The target is an ArsR family transcriptional regulator from Bacteroidota: MNTSLSIKQVEKISKALGDPYRLKIMKIVSNSESCVQCCDVSAEFNLAQSTMSHHIKQLIDADLLIADKEGRNLKFVVNKEVCTAYADYINSLVL

The starting binder is: NPNVATPEDRRIMLRMADEYIDLAEQSGDEEEAEDNLITAAMLQVFVEKGISLRAFEAFVRSFQ

Here is the predicted structure of the unmutated complex.
Amino acid sequence: MNTSLSIKQVEKISKALGDPYRLKIMKIVSNSESCVQCCDVSAEFNLAQSTMSHHIKQLIDADLLIADKEGRNLKFVVNKEVCTAYADYINSLVL
Amino acid sequence: NPNVATPEDRRIMLRMADEYIDLAEQSGDEEEAEDNLITAAMLQVFVEKGISLRAFEAFVRSFQ
Repeated sequence: MNTSLSIKQVEKISKALGDPYRLKIMKIVSNSESCVQCCDVSAEFNLAQSTMSHHIKQLIDADLLIADKEGRNLKFVVNKEVCTAYADYINSLVL
Repeated sequence: NPNVATPEDRRIMLRMADEYIDLAEQSGDEEEAEDNLITAAMLQVFVEKGISLRAFEAFVRSFQ
């Protein structure tokens, strides 16, 4: 199924990717092998948990991550259709 | 390599994920429950990728 993004969806995706921590999340969840350098320490664990959750929610809201509920569990996968559509949009700017 | 999960790391992280899921089910606060489910889901991602508990803790602390 071809996904065509509206300008509002493009804006939301661009804002969601415009953060180094959210880019790091996307790389870890994808099949990128071993992102050990992404693991630098900078904050207290409990405070950082809610901050991590906030970033992940922004990625889900932009449809870049899919959160699937499987029983009691939540599972994250990268939304390849949206990512492909976004890449297609960017490429169309340079035809 | 301290970022590669040992069998013990995997066991601990899966237990932690179960604990976060239990906390989410017991929570009366929807935002807190959602945060706990997200944390459990990220632990499961790290287990699938073979990334250590130490690296997970460092990753979470890097958000600020």

All structures and binding effects here come from calculation rather than experiment.

Q: What does p.Asp22Gln + p.Glu57Tyr + p.Arg61Val do to the starting binder?

A: Predicted binding is reduced, so the start remains the working design. Binder Gln22 loses the salt bridge that Asp22 makes with target Arg72. Binder Tyr57 gains packing against target Val41 and Phe45, while position 61 moves from target Ala43 to Ala48. The lost charge pair may outweigh these gains, although a new one forms between binder Arg54 and target Asp40.

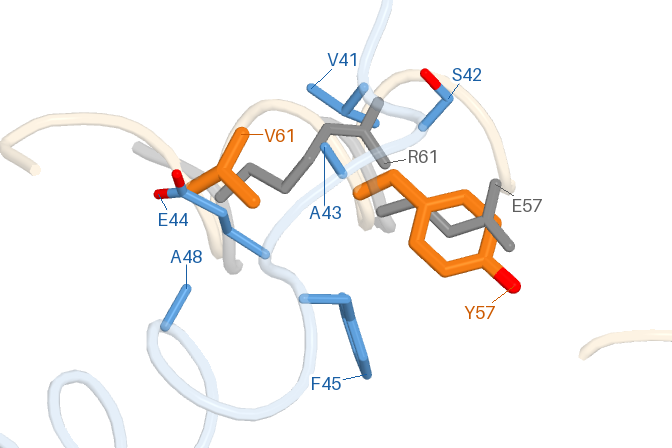
Mutations p.Arg61Val + p.Glu57Tyr, with old side chains in gray, new ones in orange, and target residues including Val41, Ala43, Phe45 and Ala48 in blue. Throughout, dashed lines are the polar contacts of just the one model drawn; the discussion ignores those that don't recur across predictions.

Q: How does p.Glu34Asp + p.Leu37Ile + p.Phe59Tyr fare?

A: It ranks worse. Binder Phe59 nestles among target Lys24, Ile25, Ile28 and Met52, whereas tyrosine keeps only Ile28, perhaps because its hydroxyl suits this largely nonpolar patch poorly. Binder Asp34 still pairs with target Lys57, and position 37 stays marginal.

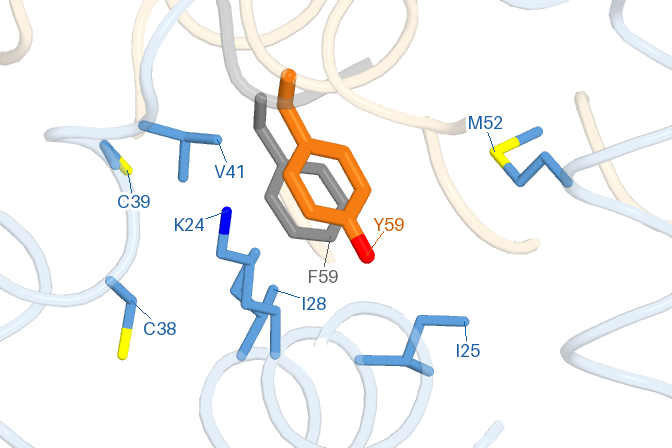
Mutation p.Phe59Tyr beside target Lys24, Ile25, Ile28 and Met52.

Q: What follows from p.Glu25Lys + p.Gln64Thr?

A: The calculation disfavors it. Binder Glu25 forms a salt bridge with target Arg72, and lysine puts a like charge there, probably causing repulsion. Binder position 64 also loses its contact with target Ala43.

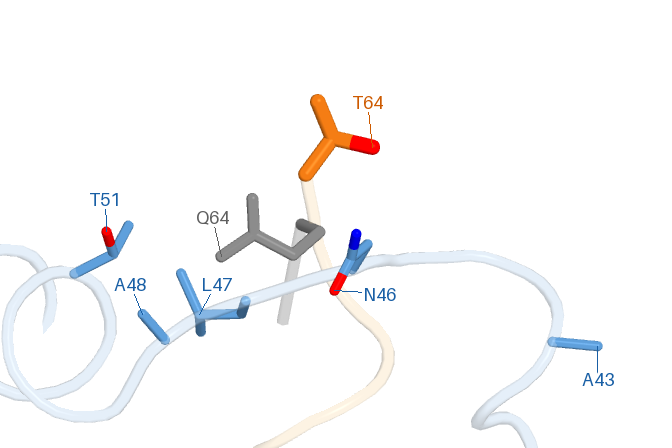
Mutation p.Gln64Thr with target Ala43, Asn46 and Ala48.

Q: What is the effect of p.Met42Lys?

A: Predicted binding is greatly reduced. Binder Met42 in helix 2 lies against target Met52, Ile56 and Phe76. The variant cannot be placed reliably, but the cost of burying a charge among these hydrophobic residues is a likely cause.

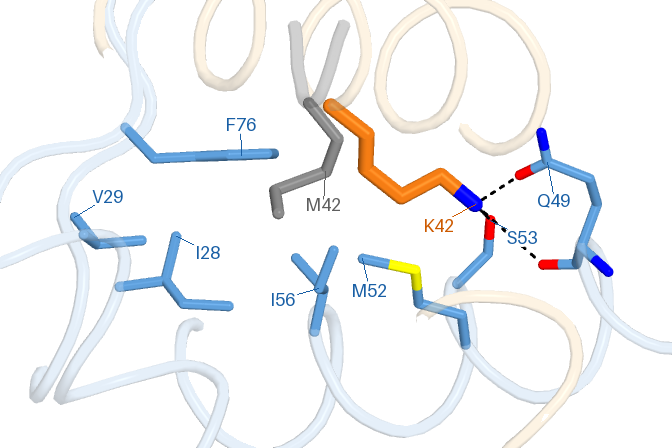
Mutation p.Met42Lys with target Met52, Ile56 and Phe76.

Q: How does p.Ala58Asn + p.Ser62Arg compare?

A: It ranks better and becomes the working design. In the binder's tail, Ser62 hydrogen-bonds through the backbone to target Tyr21, while the longer Arg62 rests against target Phe45 and Asn46. Binder Phe59 picks up packing and a backbone hydrogen bond with Tyr21, and position 58 lets go of target Cys39. The tail may sit better, though neither mutation can be credited alone.

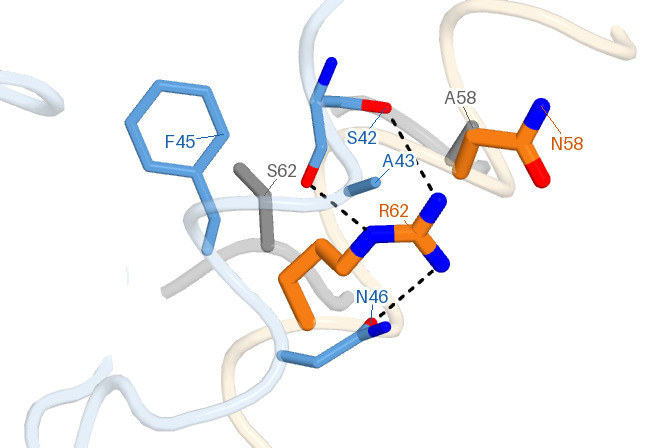
Mutations p.Ser62Arg + p.Ala58Asn near target Phe45 and Asn46, with the old binder superposed on the new pose.

Q: What happens with p.Asp35Thr + p.Val45Ile?

A: This variant is strongly disfavored. Binder Asp35 hydrogen-bonds to target Ser53 and pairs with target Lys57; threonine only lies against target Gln49 and Ser53. Binder Ile45 keeps target Ile28 and Val29 and adds Phe76. Lost polar bonds or crowding by the larger isoleucine could be responsible.

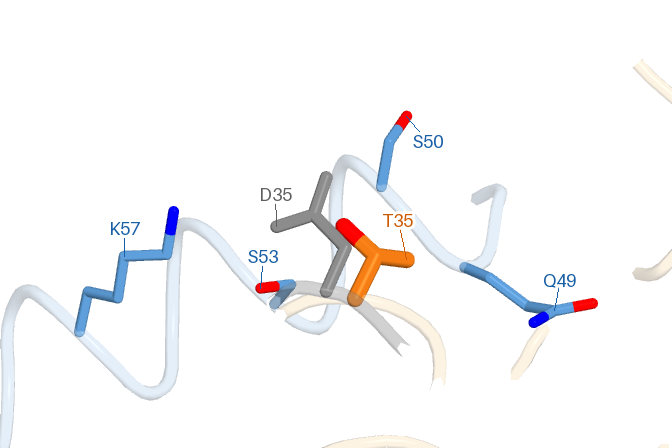
Mutation p.Asp35Thr near target Gln49, Ser50, Ser53 and Lys57.

Q: Where does p.Glu34Gln rank?

A: It ranks worse. Binder Gln34 still leans on target Lys57 but cannot form the salt bridge. Since glutamine and glutamate are similar in shape, the charge itself appears to matter.

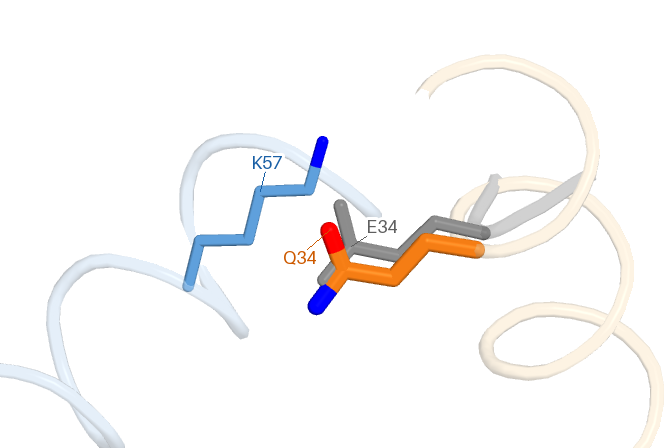
Mutation p.Glu34Gln beside target Lys57.

Q: What does p.Ala41Lys + p.Phe59Met do?

A: Predicted binding is sharply reduced. Binder Ala41 fits against target Leu74 and Phe76. Lysine adds a hydrogen bond to the Leu74 backbone, yet its bulk may displace helix 2, since binder Val45 loses target Ile28 and Val29. Binder Met59 also gives up the ring's contacts with target Lys24, Ile25 and Ile28.

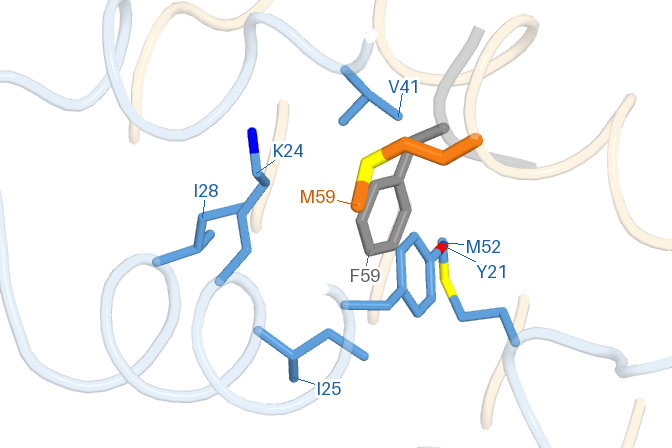
Mutation p.Phe59Met with target Tyr21, Lys24, Ile25, Ile28 and Met52.

Q: How does p.Ile38His + p.Ile51Leu + p.Phe63Pro fare?

A: The calculation favors it, and all three mutations enter the working design. Binder His38 preserves isoleucine's packing against target Ser53, Ile56, Lys57 and Phe76 and adds a hydrogen bond to Ser53, so a polar ring plausibly suits this mixed surface. Binder position 51 shifts from target Cys39 to Cys35, and position 63 only grazes the target before and after. Their separate contributions are unknown.

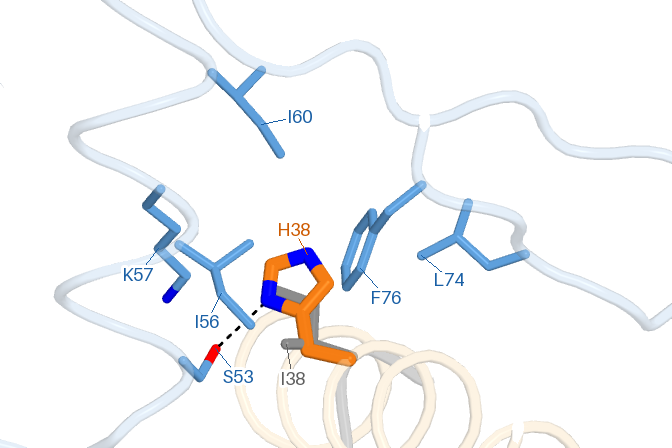
Mutation p.Ile38His among target Ser53, Ile56, Lys57 and Phe76.

Q: What follows from p.Ala41Asn + p.Lys49Arg?

A: It ranks far worse, and no dependable complex emerges. Asparagine brings a larger, polar group to where binder Ala41 meets target Leu74 and Phe76, which may be a poor fit. Arginine could also disturb the hydrogen bond from binder Lys49 to the backbone of target Ser30.

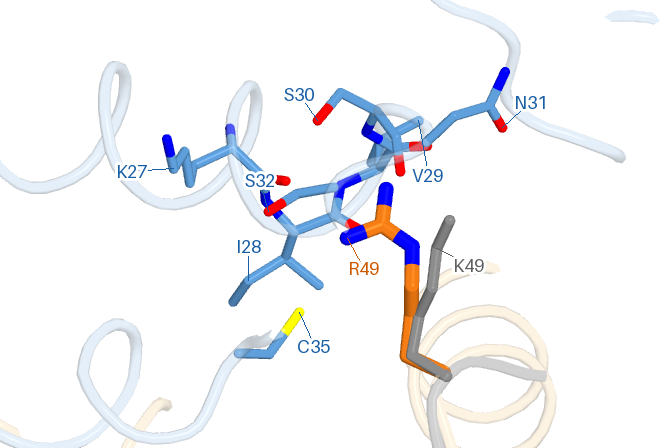
Mutation p.Lys49Arg near target Ile28, Ser30 and Ser32, with the variant superposed on the earlier design's pose.

Q: What is the effect of p.Met42Leu?

A: Predicted binding is improved, and the working design takes on this mutation. Binder Met42 touches target Val29, Met52, Ile56 and Phe76, while leucine keeps only Met52. Binder His38 gains contact with Met52 as binder Phe59 loses it. These contacts do not explain the gain; perhaps leucine supplies hydrophobic bulk with less flexibility to lose on binding.

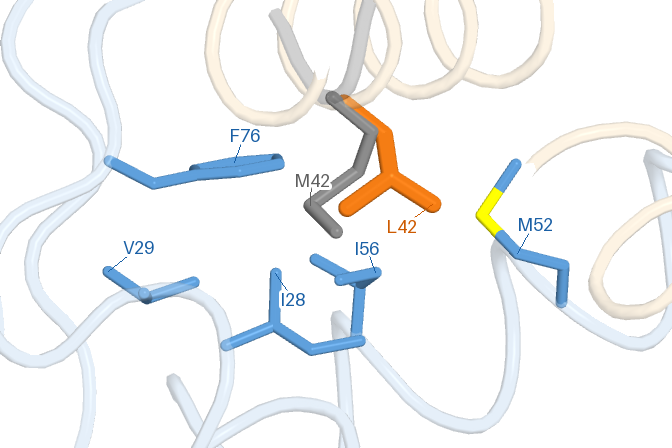
Mutation p.Met42Leu with target Val29, Met52, Ile56 and Phe76.

Q: How does p.Glu57Lys compare?

A: Predicted binding is essentially unchanged, and the mutation is not kept. Either side chain at this helix 3 position merely brushes target Asn46, which probably explains why reversing its charge matters little.

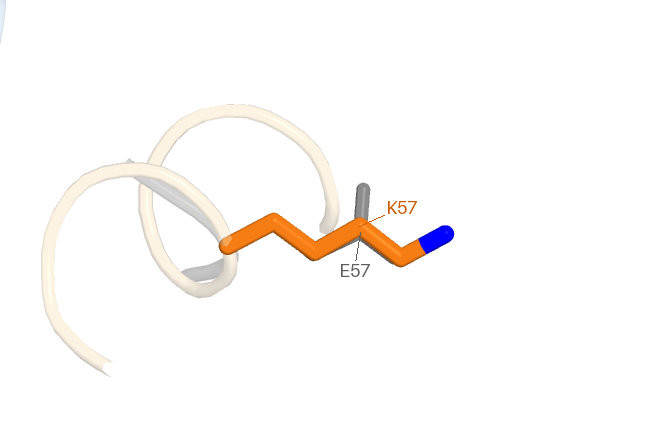
Mutation p.Glu57Lys, with no target residue near enough to draw.

Q: What happens with p.Leu51Met + p.Phe59Asn + p.Arg61Ile?

A: It is disfavored by the calculation. Binder Asn59 hydrogen-bonds to target Lys24 but forfeits the ring's broad packing. Binder Ile61 loses arginine's packing against target Asn46 and Ala48 and the backbone bond to Leu47, and binder Met51 leaves target Cys39. Any of these losses could contribute.

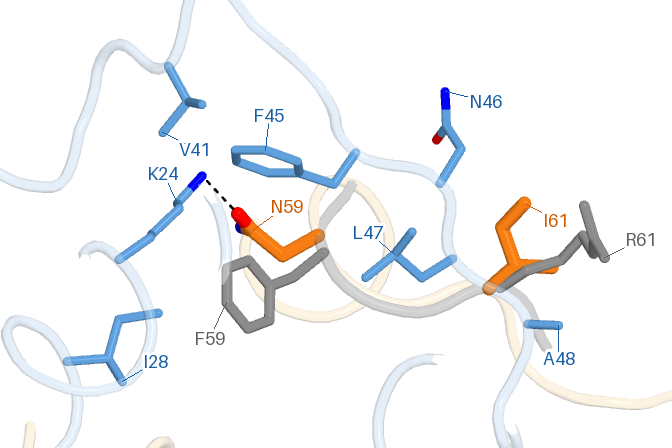
Mutations p.Phe59Asn + p.Arg61Ile with target Lys24, Ile28, Asn46, Leu47 and Ala48.

Q: Where does p.Glu34Asp + p.Leu42Thr + p.Arg61Thr rank?

A: It ranks far worse, with no trustworthy placement. Small, polar threonine may be unable to replace binder Leu42 against target Met52. The other mutations could also weaken binder position 34's reach to target Lys57 and position 61's hold on the target loop from Asn46 to Ala48.

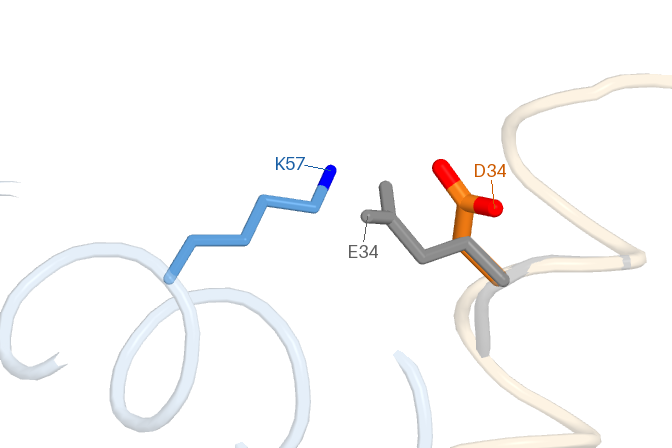
Mutation p.Glu34Asp near target Lys57, with the variant superposed on the earlier design's pose.

Q: What does p.Val60Trp do?

A: The calculation strongly disfavors it. Binder Trp60 contacts target Gln49 and Met52 just as valine does, but binder Asp35, His38 and Thr39 lose packing against target Ser50, Met52 and Gln49, respectively. The large ring may nudge helix 2 out of place.

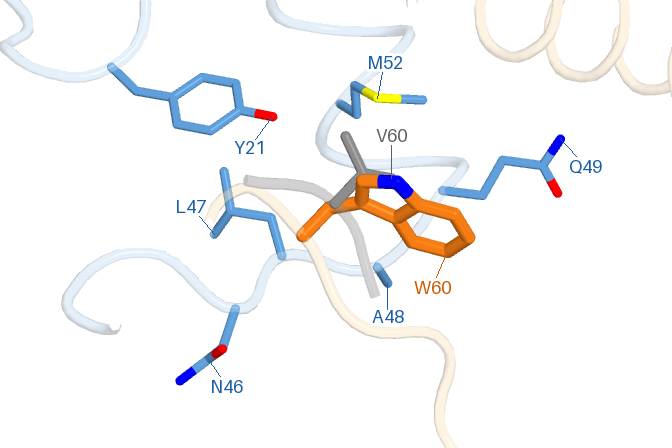
Mutation p.Val60Trp beside target Tyr21, Gln49 and Met52.

Q: How does p.Glu31Ala + p.Asp35Ser + p.Lys49Ser fare?

A: It ranks about the same, so the working design stands. Binder Ala31 loses a salt bridge to target Lys57, and position 35 switches its hydrogen bonding from target Ser53 to Gln49. Binder Ser49 bonds to the backbone of target Ile28 and Ser32, where lysine makes only glancing contact. Gains and losses may cancel.

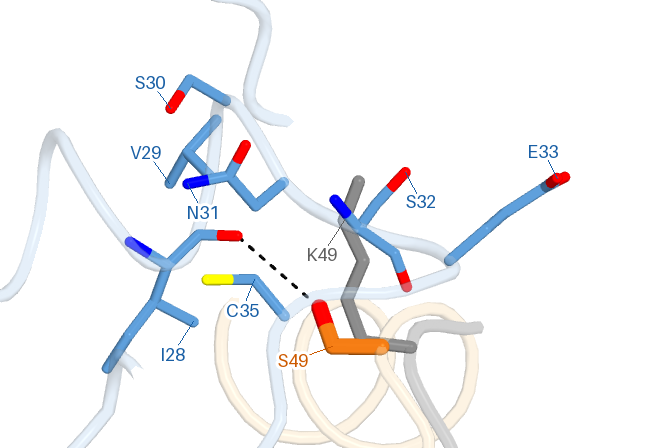
Mutation p.Lys49Ser near target Ile28, Asn31 and Ser32.

Q: What is the effect of p.Gln44Glu?

A: Predicted binding is greatly reduced, and the binder's placement becomes uncertain. Binder Gln44 only skims target Asn73 and Leu74, so its contacts do not explain the result. A charge partly shielded from water is one possibility.

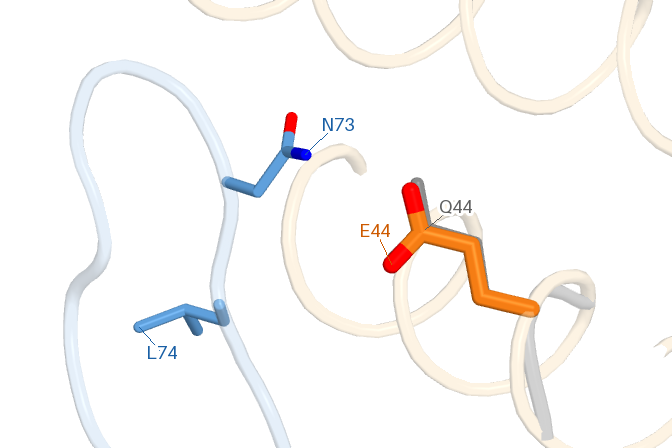
Mutation p.Gln44Glu near target Asn73 and Leu74, with the variant superposed on the earlier design's pose.

Q: What follows from p.Glu34Asp + p.Lys49Phe?

A: The pair is strongly disfavored and yields no reliable complex. Binder Lys49 lies loosely by target Ile28, Val29, Asn31 and Cys35, where a rigid ring may not fit. Binder Asp34 retains the salt bridge to target Lys57 in an earlier variant, but shortening this acid may still carry a cost.

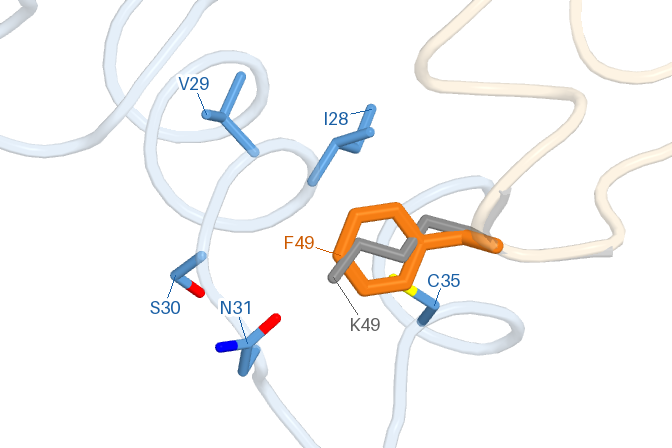
Mutation p.Lys49Phe near target Ile28, Val29, Asn31 and Cys35, with the variant superposed on the earlier design's pose.

Q: How does p.Val45Ile + p.Val60Ala compare?

A: It ranks far worse. Binder Ala60 seems too short to keep valine's packing against target Gln49 and Met52, and binder Ile45 trades target Val29 for Phe76. Hydrogen bonds from binder Thr39 to target Gln49 and from binder Asn58 to target Asn46 also disappear.

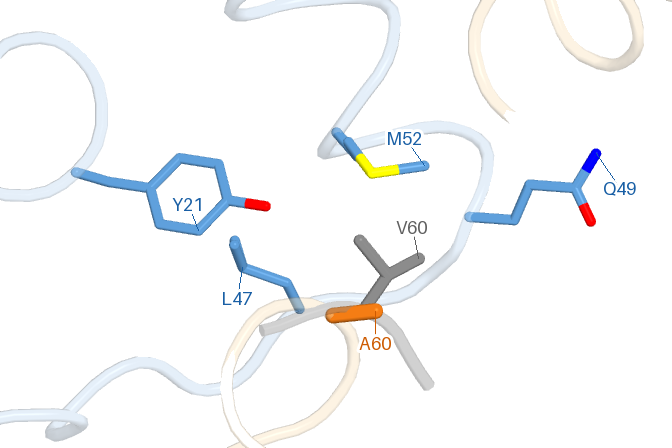
Mutation p.Val60Ala with target Tyr21, Leu47, Gln49 and Met52.

The best design overall carries p.Ile38His + p.Met42Leu + p.Ile51Leu + p.Ala58Asn + p.Ser62Arg + p.Phe63Pro and ranks far better than the start in predicted binding. Its sequence is: NPNVATPEDRRIMLRMADEYIDLAEQSGDEEEAEDNLHTAALLQVFVEKGLSLRAFENFVRRPQ

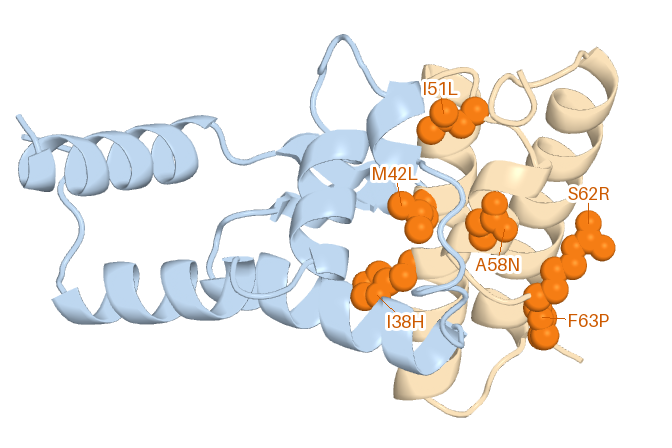
The final complex, with the target in pale blue, the binder in pale orange, and side chains that differ from the start as orange spheres.

The predictions favor a binder whose helix 2 and C-terminal segment cover the target's hydrophobic surface. On the binder, that means leucine at 42 against target Met52, phenylalanine at 59 against target Tyr21, Lys24, Ile25 and Ile28, and medium-sized valine at 60. Compact Ala41 and Val45 and the hydrogen-bonding His38 also appear to suit the binder, although the evidence for them, as for Phe59, comes from combined mutations.

Around this core, the predictions favor binder acids at 22 and 25 facing target Arg72, glutamate at 34 facing target Lys57, and binder Arg61 along the target loop from Asn46 to Ala48. They disfavor removing those charges, placing lysine at 42, glutamate at 44 or tryptophan at 60, and combinations that enlarge binder positions 41 or 45, shrink 60 or replace Phe59.